Designing a minibinder against an Enterococcus N-acetyltransferase domain-containing protein

Target sequence: MVAIHISTPYSKEFFEAINLRKQLLDRKINYRKERRYVTLVAIHDNTMIGTASIQLFTPSVGRIKEIAVLPEFAEKDVESKLIHFAEKYLTNRSKSKSILFGKKLKNLSNTA

Starting binder: MDTYTEYFRLKAGDGTSYSFKLEFPEDISEDDADKEIKKHVNKIVKKHKKKGVNKFILYEKDSEN

This is the structural model for those sequences.
């Protein structure tokens, strides 16, 4: 029942994810840098219960960082779900930089 | 003089995994820490690329095990 998706930078959901991370990890936030990350959110019953960040660290290396999950949901394998989503995202990006997540994949399939 | 240690795992697309740790001043900026991590990661990537592997995933760990 946990759904994971990418939040849009500077959306309400994006700020909610950053606030959750700040609450759980007690870290200083740089919003300009956060905008450059791919921010994942984990949703259960319309409630955000976890987040993680993907940093395109170098052309060859993607980084999974800043994983935070509400303690009362720790036994629902939310961290593993976030990591698996991030791994899938990073693997699929190796096909083509012109492919947008969820957009125009049909029109760009011959370039993957 | 206060420092902290971060532990990392770098996984190559062929399944090979490398573990390493870096020690940082507690007041290091995120940009400077990222530069140090990139230096270390790039050395590993350069040594590994002989198998045609072009993608790696960097994970952060709580300990060295």
């Amino acid at each position: 029942m946990v759904a994971i998706h990418i939040s849009t930078p500077y959306s309400k959901e994006f700020f909610e994810a950053i606030n959750l991370r700040k609450q759980l990890l007690d870290r200083k936030i740089n919003y300009r840098k956060e905008r450059r990350y791919v921010t994942l959110v984990a949703i259960h019953d319309n409630t955000m219960i976890g987040t993680a960040s993907i940093q395109l660290f170098t052309p060859s290396v993607g980084r999974i960082k800043e994983i935070a999950v509400l303690p009362e949901f720790a036994e629902k394998d939310v961290e593993s779900k976030l990591i698996h989503f991030a791994e899938k995202y990073l693997t699929n990006r190796s096909k083509s930089k012109s492919i947008l997540f969820g957009k125009k994949l049909k029109n760009l399939s011959n370039t993957a | 003089m206060d420092t902290y240690t971060e532990y990392f795992r770098l996984k190559a697309g062929d399944g090979t995994s490398y573990s390493f740790k870096l020690e940082f001043p507690e007041d290091i900026s995120e940009d400077d820490a990222d530069k140090e991590i990139k230096k270390h990661v790039n050395k590993i990537v350069k040594k590994h690329k002989k198998k045609g592997v072009n993608k790696f995933i960097l994970y952060e760990k709580d300990s060295e095990n």

Every structure and every effect on binding described here is a computed prediction, not a measurement.

Problem: What happens when the starting binder takes Ile37 to Arg in its helix and Glu60 to Asp in its third strand?

Solution: It becomes a better predicted binder and is now the incumbent. Asp60 keeps the salt bridge to target Arg63 and adds a backbone hydrogen bond to target Ile64, so the shorter acid may let the strand sit closer. Arg37 lies against target Phe57, as isoleucine did, but puts a positive charge near target Arg63. This trial cannot divide the credit.

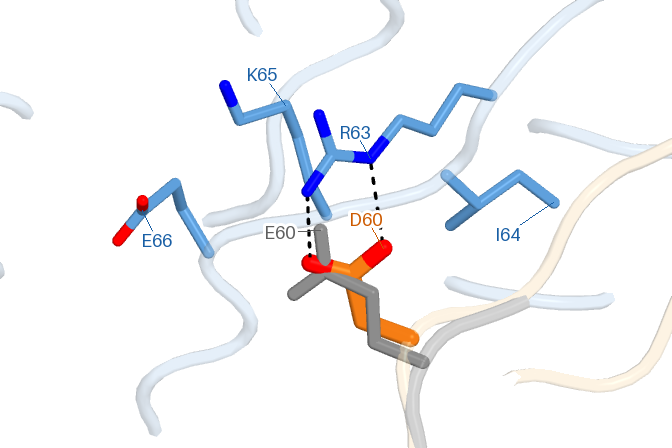
Glu60 to Asp beside target Arg63, Ile64, Lys65 and Glu66, with the old side chain gray, the new one orange and the target's residues blue. Only one of the repeated predictions is pictured each time, with dashes for its possible hydrogen bonds; the description keeps to bonds found in a majority of the models.

Problem: How does the incumbent respond to Phe8 to Ile, Arg37 to Gln, Lys55 to Phe and Tyr59 to Phe?

Solution: The variant is a far poorer predicted binder. Gln37 replaces the like-charge pairing with a hydrogen bond to target Arg63, but the binder shifts. In the third strand, Phe59 lacks the hydroxyl that tyrosine offered target Glu87, and moves to target Phe101, Gly102 and Lys103. Ile8 and Phe55 only graze the target. The missing hydroxyl is one suspect among the edits.

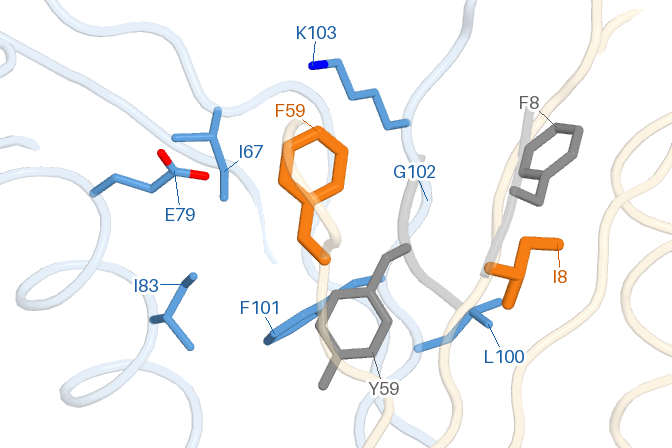
Tyr59 to Phe and Phe8 to Ile, with target Ile83, Leu100, Phe101, Gly102 and Lys103.

Problem: What does Lys55 to Arg do alone, in the loop before the binder's third strand?

Solution: Predicted binding is about the same, and the incumbent stays. Lysine only brushes target Ser60 and Ser94, whereas arginine rests on Ser94 and hydrogen-bonds to the backbone of target Pro59. An added contact need not bring a net gain.

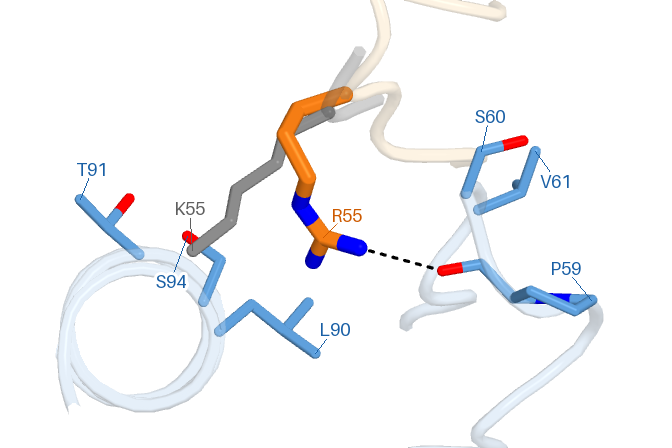
Lys55 to Arg near target Pro59, Ser60 and Ser94.

Problem: What follows from Phe8 to Tyr, Val41 to Ala, Leu58 to Tyr and Asp60 to Gln?

Solution: This is a much poorer predicted binder, with no reliable placement on the target. In the incumbent, Val41 covers target Phe57 and Val61, while Leu58 sits against target Phe57 and Arg63 and pairs its backbone with target Gly62 and Ile64. Shrinking one hydrophobic side chain and enlarging the other may spoil that fit, and Gln60 cannot form the salt bridge.

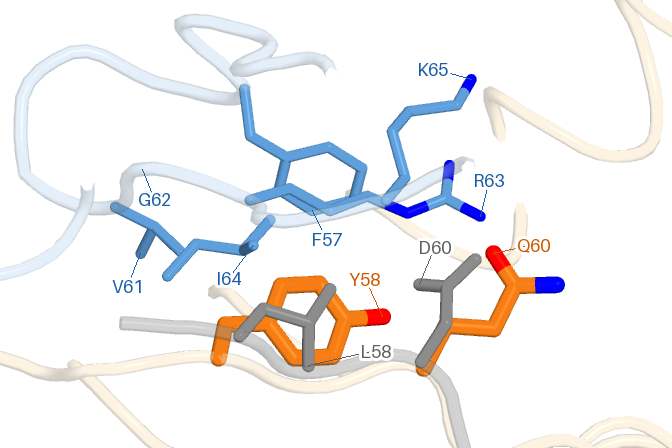
Leu58 to Tyr and Asp60 to Gln, laid onto the incumbent's pose near target Phe57, Gly62, Arg63 and Ile64.

Problem: Suppose the helix takes Glu30 to Phe, Asp34 to Thr and Arg37 to Gly, while the third strand takes Tyr59 to Met. How does it fare?

Solution: It is a far poorer predicted binder and has no trustworthy pose. The incumbent's Asp34 hydrogen-bonds to target Gln55 and forms a salt bridge with target Arg63, which needs a charge that threonine lacks. Methionine cannot copy the tyrosine's bond to target Glu87, and glycine tends to loosen helices. Any of these could contribute.

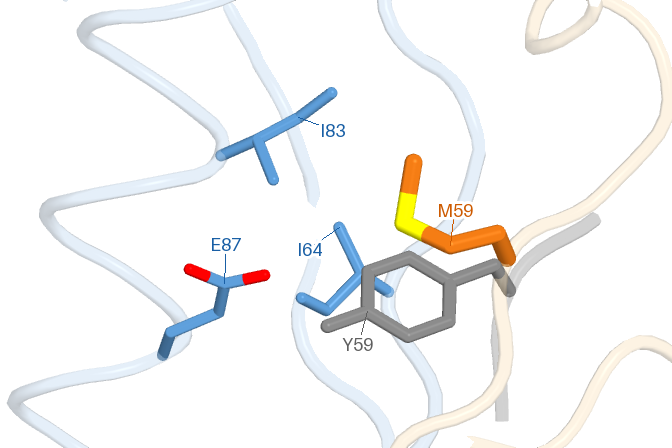
Tyr59 to Met, laid onto the incumbent's pose beside target Ile64, Ile83 and Glu87.

Problem: What comes of Glu30 to Asp and Val45 to Asn, both in the binder's helix?

Solution: The pair makes a much poorer predicted binder. Asp30 gains a salt bridge to target Lys33, which glutamate hardly reached, and Asn45 skims target Val61 much as valine did. Yet the binder shifts, and its Lys38 lets go of target Thr58 and the Phe57 backbone. The local contacts do not explain the move.

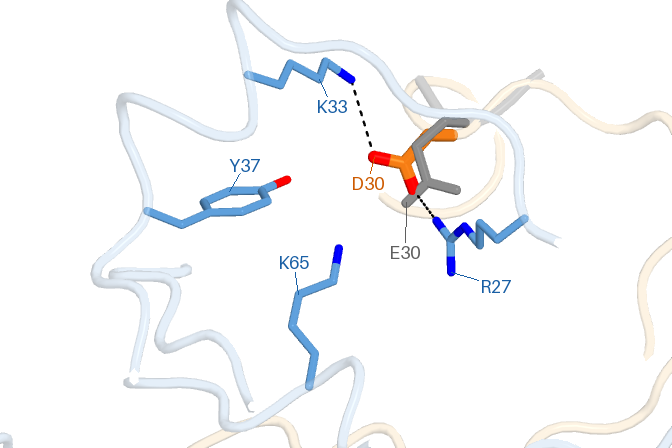
Glu30 to Asp near target Lys33, Tyr37 and Lys65, with the old binder laid onto the new pose.

Problem: What is the effect of Asp31 to Asn, Lys38 to Met and Val45 to His in the helix, with Ile57 to Val in the third strand?

Solution: The result is a far poorer predicted binder that docks differently. Asn31 loses the salt bridge to target Lys33. Met38 still lies on target Phe57 and Thr58, but has no amine to bond to the Phe57 backbone. Where Ile57 nestled against target Ile64, Glu87 and Leu90, Val57 pairs with target Lys97 and Ile99, and His45 bonds to target Ser98. These new contacts apparently do not replace the old ones.

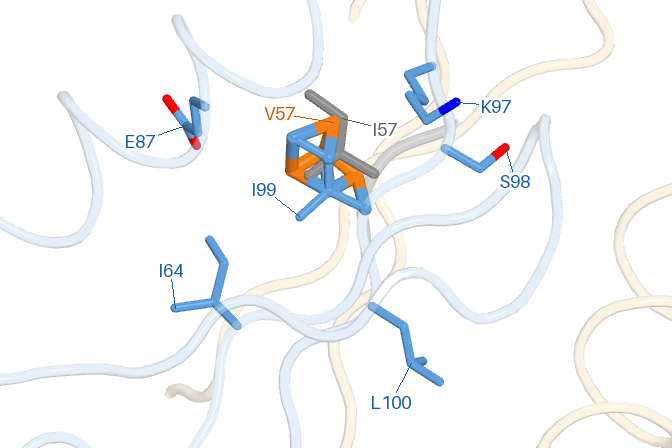
Ile57 to Val with target Ile64, Glu87, Lys97, Ser98 and Ile99, the old binder laid onto the new pose.

Problem: How do Lys11 to Arg in the first strand and Asp62 to Tyr in the third compare with the incumbent?

Solution: Predicted binding is essentially unchanged, and neither edit is kept. Position 11 has no lasting contact with either side chain. Tyr62 reaches target Leu25 and Ile67, which aspartate did not, but probably too lightly to matter.

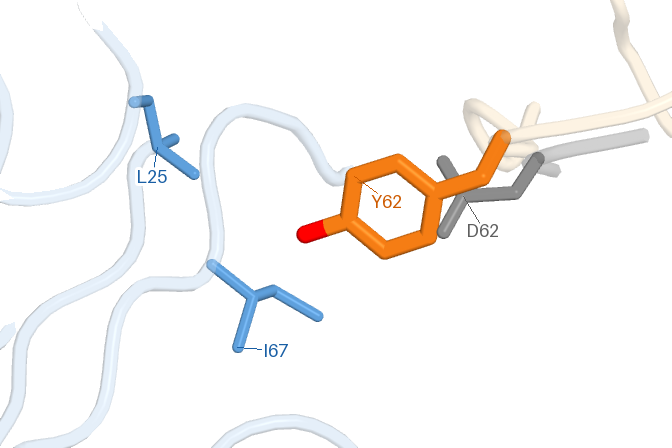
Asp62 to Tyr near target Leu25 and Ile67.

Problem: What if Lys55 to Arg and Asp62 to Tyr come together with Asp2 to Lys and Glu6 to Gln, near the binder's N-terminus?

Solution: This is a better predicted binder, and all four edits enter the incumbent. Tyr62 now lies against target Glu66 and hydrogen-bonds to it and to the backbone of target Ile67. Binder Asp60 also gains a bond to the Glu66 backbone. Arg55 and Gln6 touch the target only lightly, and Lys2 makes no steady contact. Since Arg55 and Tyr62 brought no gain in their separate trials, the benefit may depend on the combination or on the N-terminal edits.

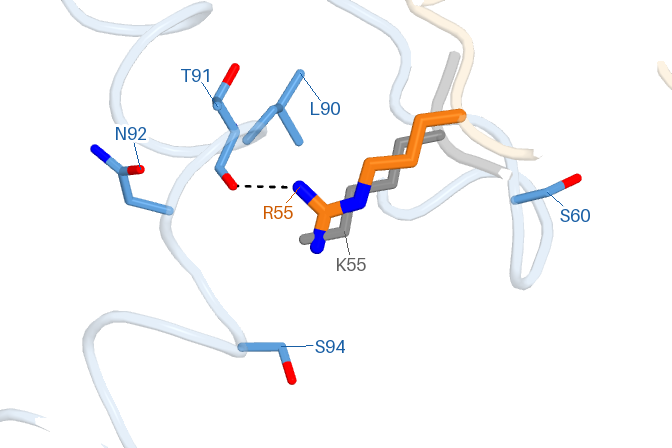
Lys55 to Arg near target Ser60, Leu90, Thr91 and Ser94.

Problem: What do Phe56 to Thr and Tyr59 to Leu do to the binder's third strand?

Solution: They give a far poorer predicted binder whose position is uncertain. The incumbent's Phe56 pairs its backbone with target Ser60 and Gly62 and leans on target Val61. Threonine suits strands but offers much less hydrophobic surface, and leucine cannot hydrogen-bond to target Glu87. Either loss could unsettle the pairing.

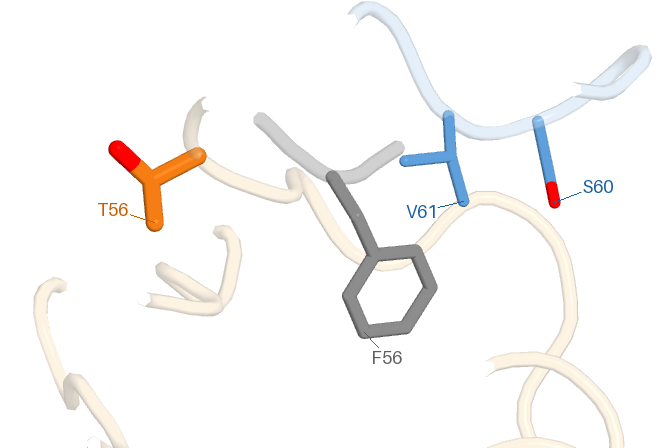
Phe56 to Thr, laid onto the incumbent's pose beside target Ser60 and Val61.

Problem: How do the similarly shaped replacements Tyr59 to Phe and Asp60 to Asn fare?

Solution: The variant is a much poorer predicted binder, without a dependable pose. The edits remove the hydroxyl that bonds to target Glu87 and the charge that pairs with target Arg63. Shape alone therefore seems insufficient here, though the two losses cannot be separated.

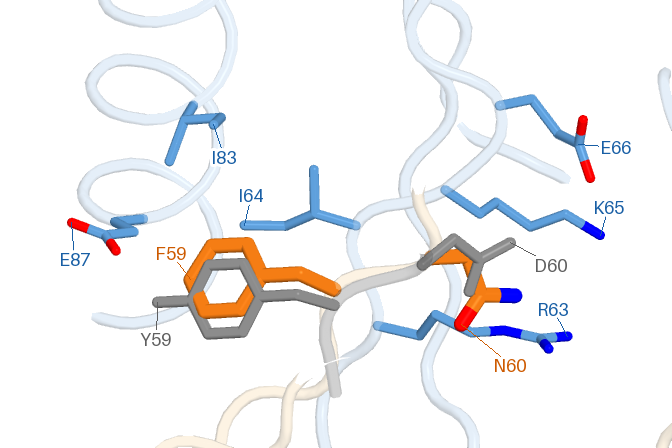
Asp60 to Asn and Tyr59 to Phe, with target Arg63, Ile64, Lys65 and Glu87.

Problem: What happens with Glu26 to Val, Asp34 to Glu, Ile57 to Tyr and Asp60 to Tyr?

Solution: Again the design is a far poorer predicted binder, and no convincing complex emerges. Glu26, in a loop, had no regular contact to lose. Both binder aspartates paired with target Arg63, and now one is lengthened and the other uncharged. Tyr57 may also be too bulky for the space isoleucine fills by target Ile64 and Leu90.

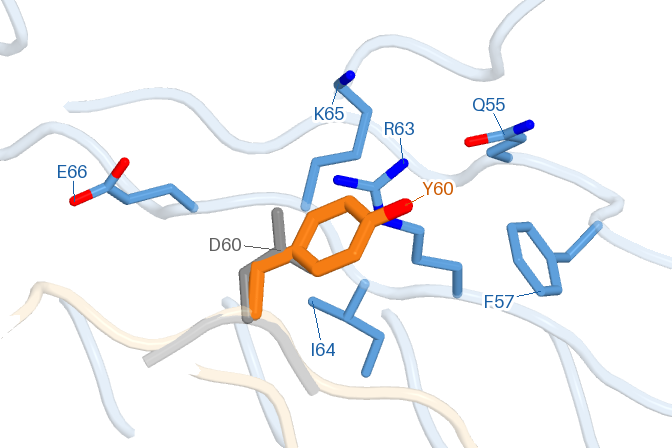
Asp60 to Tyr, laid onto the incumbent's pose near target Arg63, Ile64, Lys65 and Glu66.

Problem: What does Ser63 to Thr do alone, at the end of the binder's third strand?

Solution: It yields a better predicted binder and joins the incumbent. Serine made no stable contact, whereas Thr63 hydrogen-bonds to target Arg27 and Glu66 and rests against Arg27. Its branched side chain favors a strand and may hold the hydroxyl in position. The gain comes even though binder Tyr62 loses its packing on Glu66 and its bond to target Ile67.

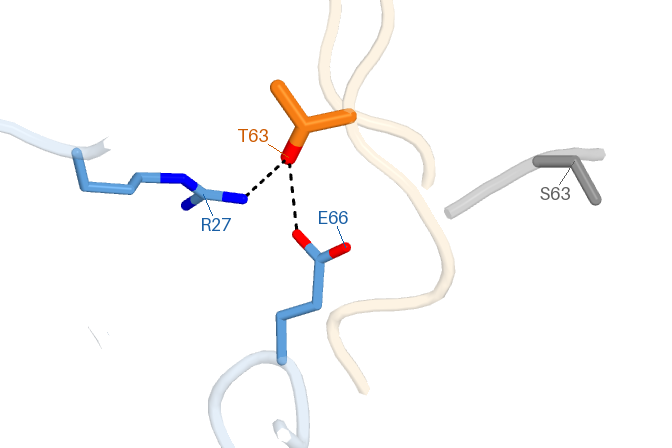
Ser63 to Thr beside target Arg27 and Glu66, with the old binder laid onto the new pose.

Problem: How does the incumbent take Tyr59 to Gly by itself?

Solution: It becomes a far poorer predicted binder. The ring against target Ile64 and the bond to target Glu87 both vanish, and the binder shifts until Gly59 pairs with the backbone of target Phe101. This trial isolates the tyrosine's importance, although glycine's flexibility may add to the damage.

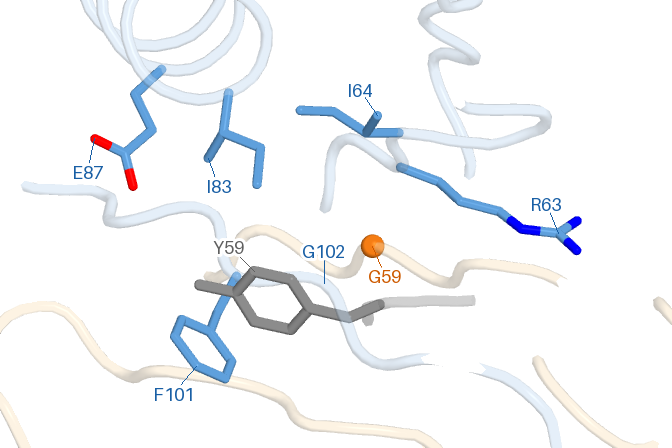
Tyr59 to Gly, with target Ile64, Ile83, Glu87 and Phe101.

Problem: What about Asp60 to Glu, which restores the starting residue?

Solution: The reversal gives a much poorer predicted binder. The salt bridge to target Arg63 survives, but the backbone bond to target Ile64 goes, as do binder Thr63's bonds to target Arg27 and Glu66 and binder Arg55's bond to target Ser94. With the charge unchanged, the extra methylene seems to disturb how the strand lies, mirroring the first trial.

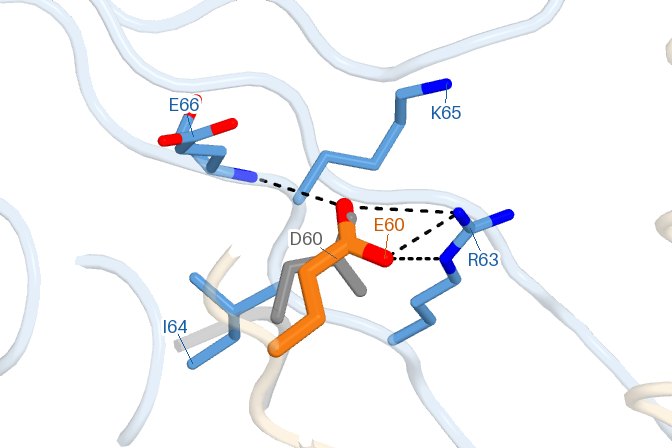
Asp60 to Glu beside target Arg63, Ile64, Lys65 and Glu66.

Problem: What results from Ser17 to Glu and Ser19 to Tyr in the second strand, together with Lys38 to Leu and Thr63 to Val?

Solution: This is a far poorer predicted binder. Positions 17 and 19 have no steady target contact before or after. Leu38 still meets target Phe57, but loses the bond to its backbone and the contact with target Thr58. Val63 has threonine's shape without its hydroxyl and no longer holds target Arg27 or Glu66. The lost polar contacts are the likeliest cause.

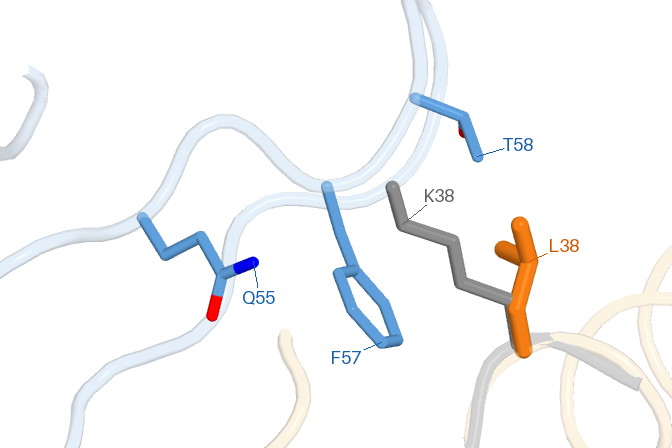
Lys38 to Leu near target Gln55, Phe57 and Thr58.

Problem: What does Glu30 to Phe do alone in the binder's helix?

Solution: It makes a poorer predicted binder. The ring lies on target Lys33, as glutamate did, but offers no complementary charge. Farther away, binder Asp60 and Thr63 lose their hydrogen bonds to target Glu66, an effect the local contact does not explain.

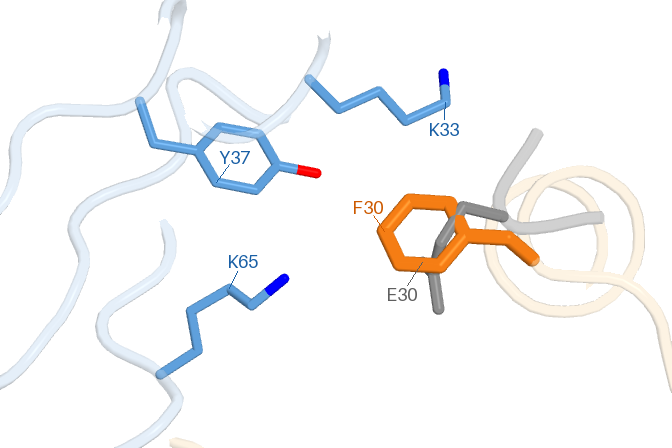
Glu30 to Phe near target Lys33, Tyr37 and Lys65.

The best design overall is the incumbent from the Ser63 to Thr trial, a far better predicted binder than the start, with a confidently modelled interface. It carries Asp2 to Lys, Glu6 to Gln, Ile37 to Arg, Lys55 to Arg, Glu60 to Asp, Asp62 to Tyr and Ser63 to Thr.

Final binder: MKTYTQYFRLKAGDGTSYSFKLEFPEDISEDDADKERKKHVNKIVKKHKKKGVNRFILYDKYTEN

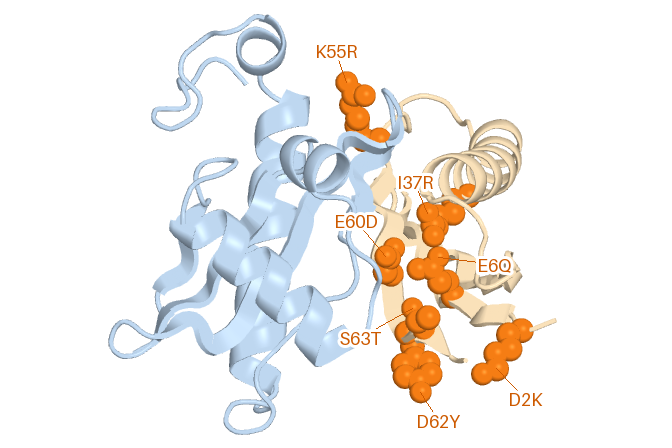
The final complex, with the target pale blue, the binder pale orange and side chains that differ from the start as orange spheres.

The predictions favor a binder strand that pairs with the target's backbone from Ser60 to Ile64, with hydrophobic Phe56, Ile57 and Leu58 covering target Val61, Leu90 and Phe57. Single edits give the clearest evidence for three binder positions: a tyrosine at 59, against target Ile64 and Glu87; a short acid at 60, beside target Arg63; and a threonine at 63, reaching target Arg27 and Glu66.

On the binder's helix, they favor keeping Glu30 and Asp31 by target Lys33, Asp34 by target Gln55 and Arg63, and Lys38 and Val41 over target Phe57, though most of these were changed only in groups. Arg37, Arg55 and Tyr62 are accepted, with no benefit shown individually. The predictions disfavor stripping hydroxyls or charges from the polar contacts, lengthening Asp60, placing phenylalanine at 30, and trading the strand pairing for new contacts around target Lys97 to Lys103.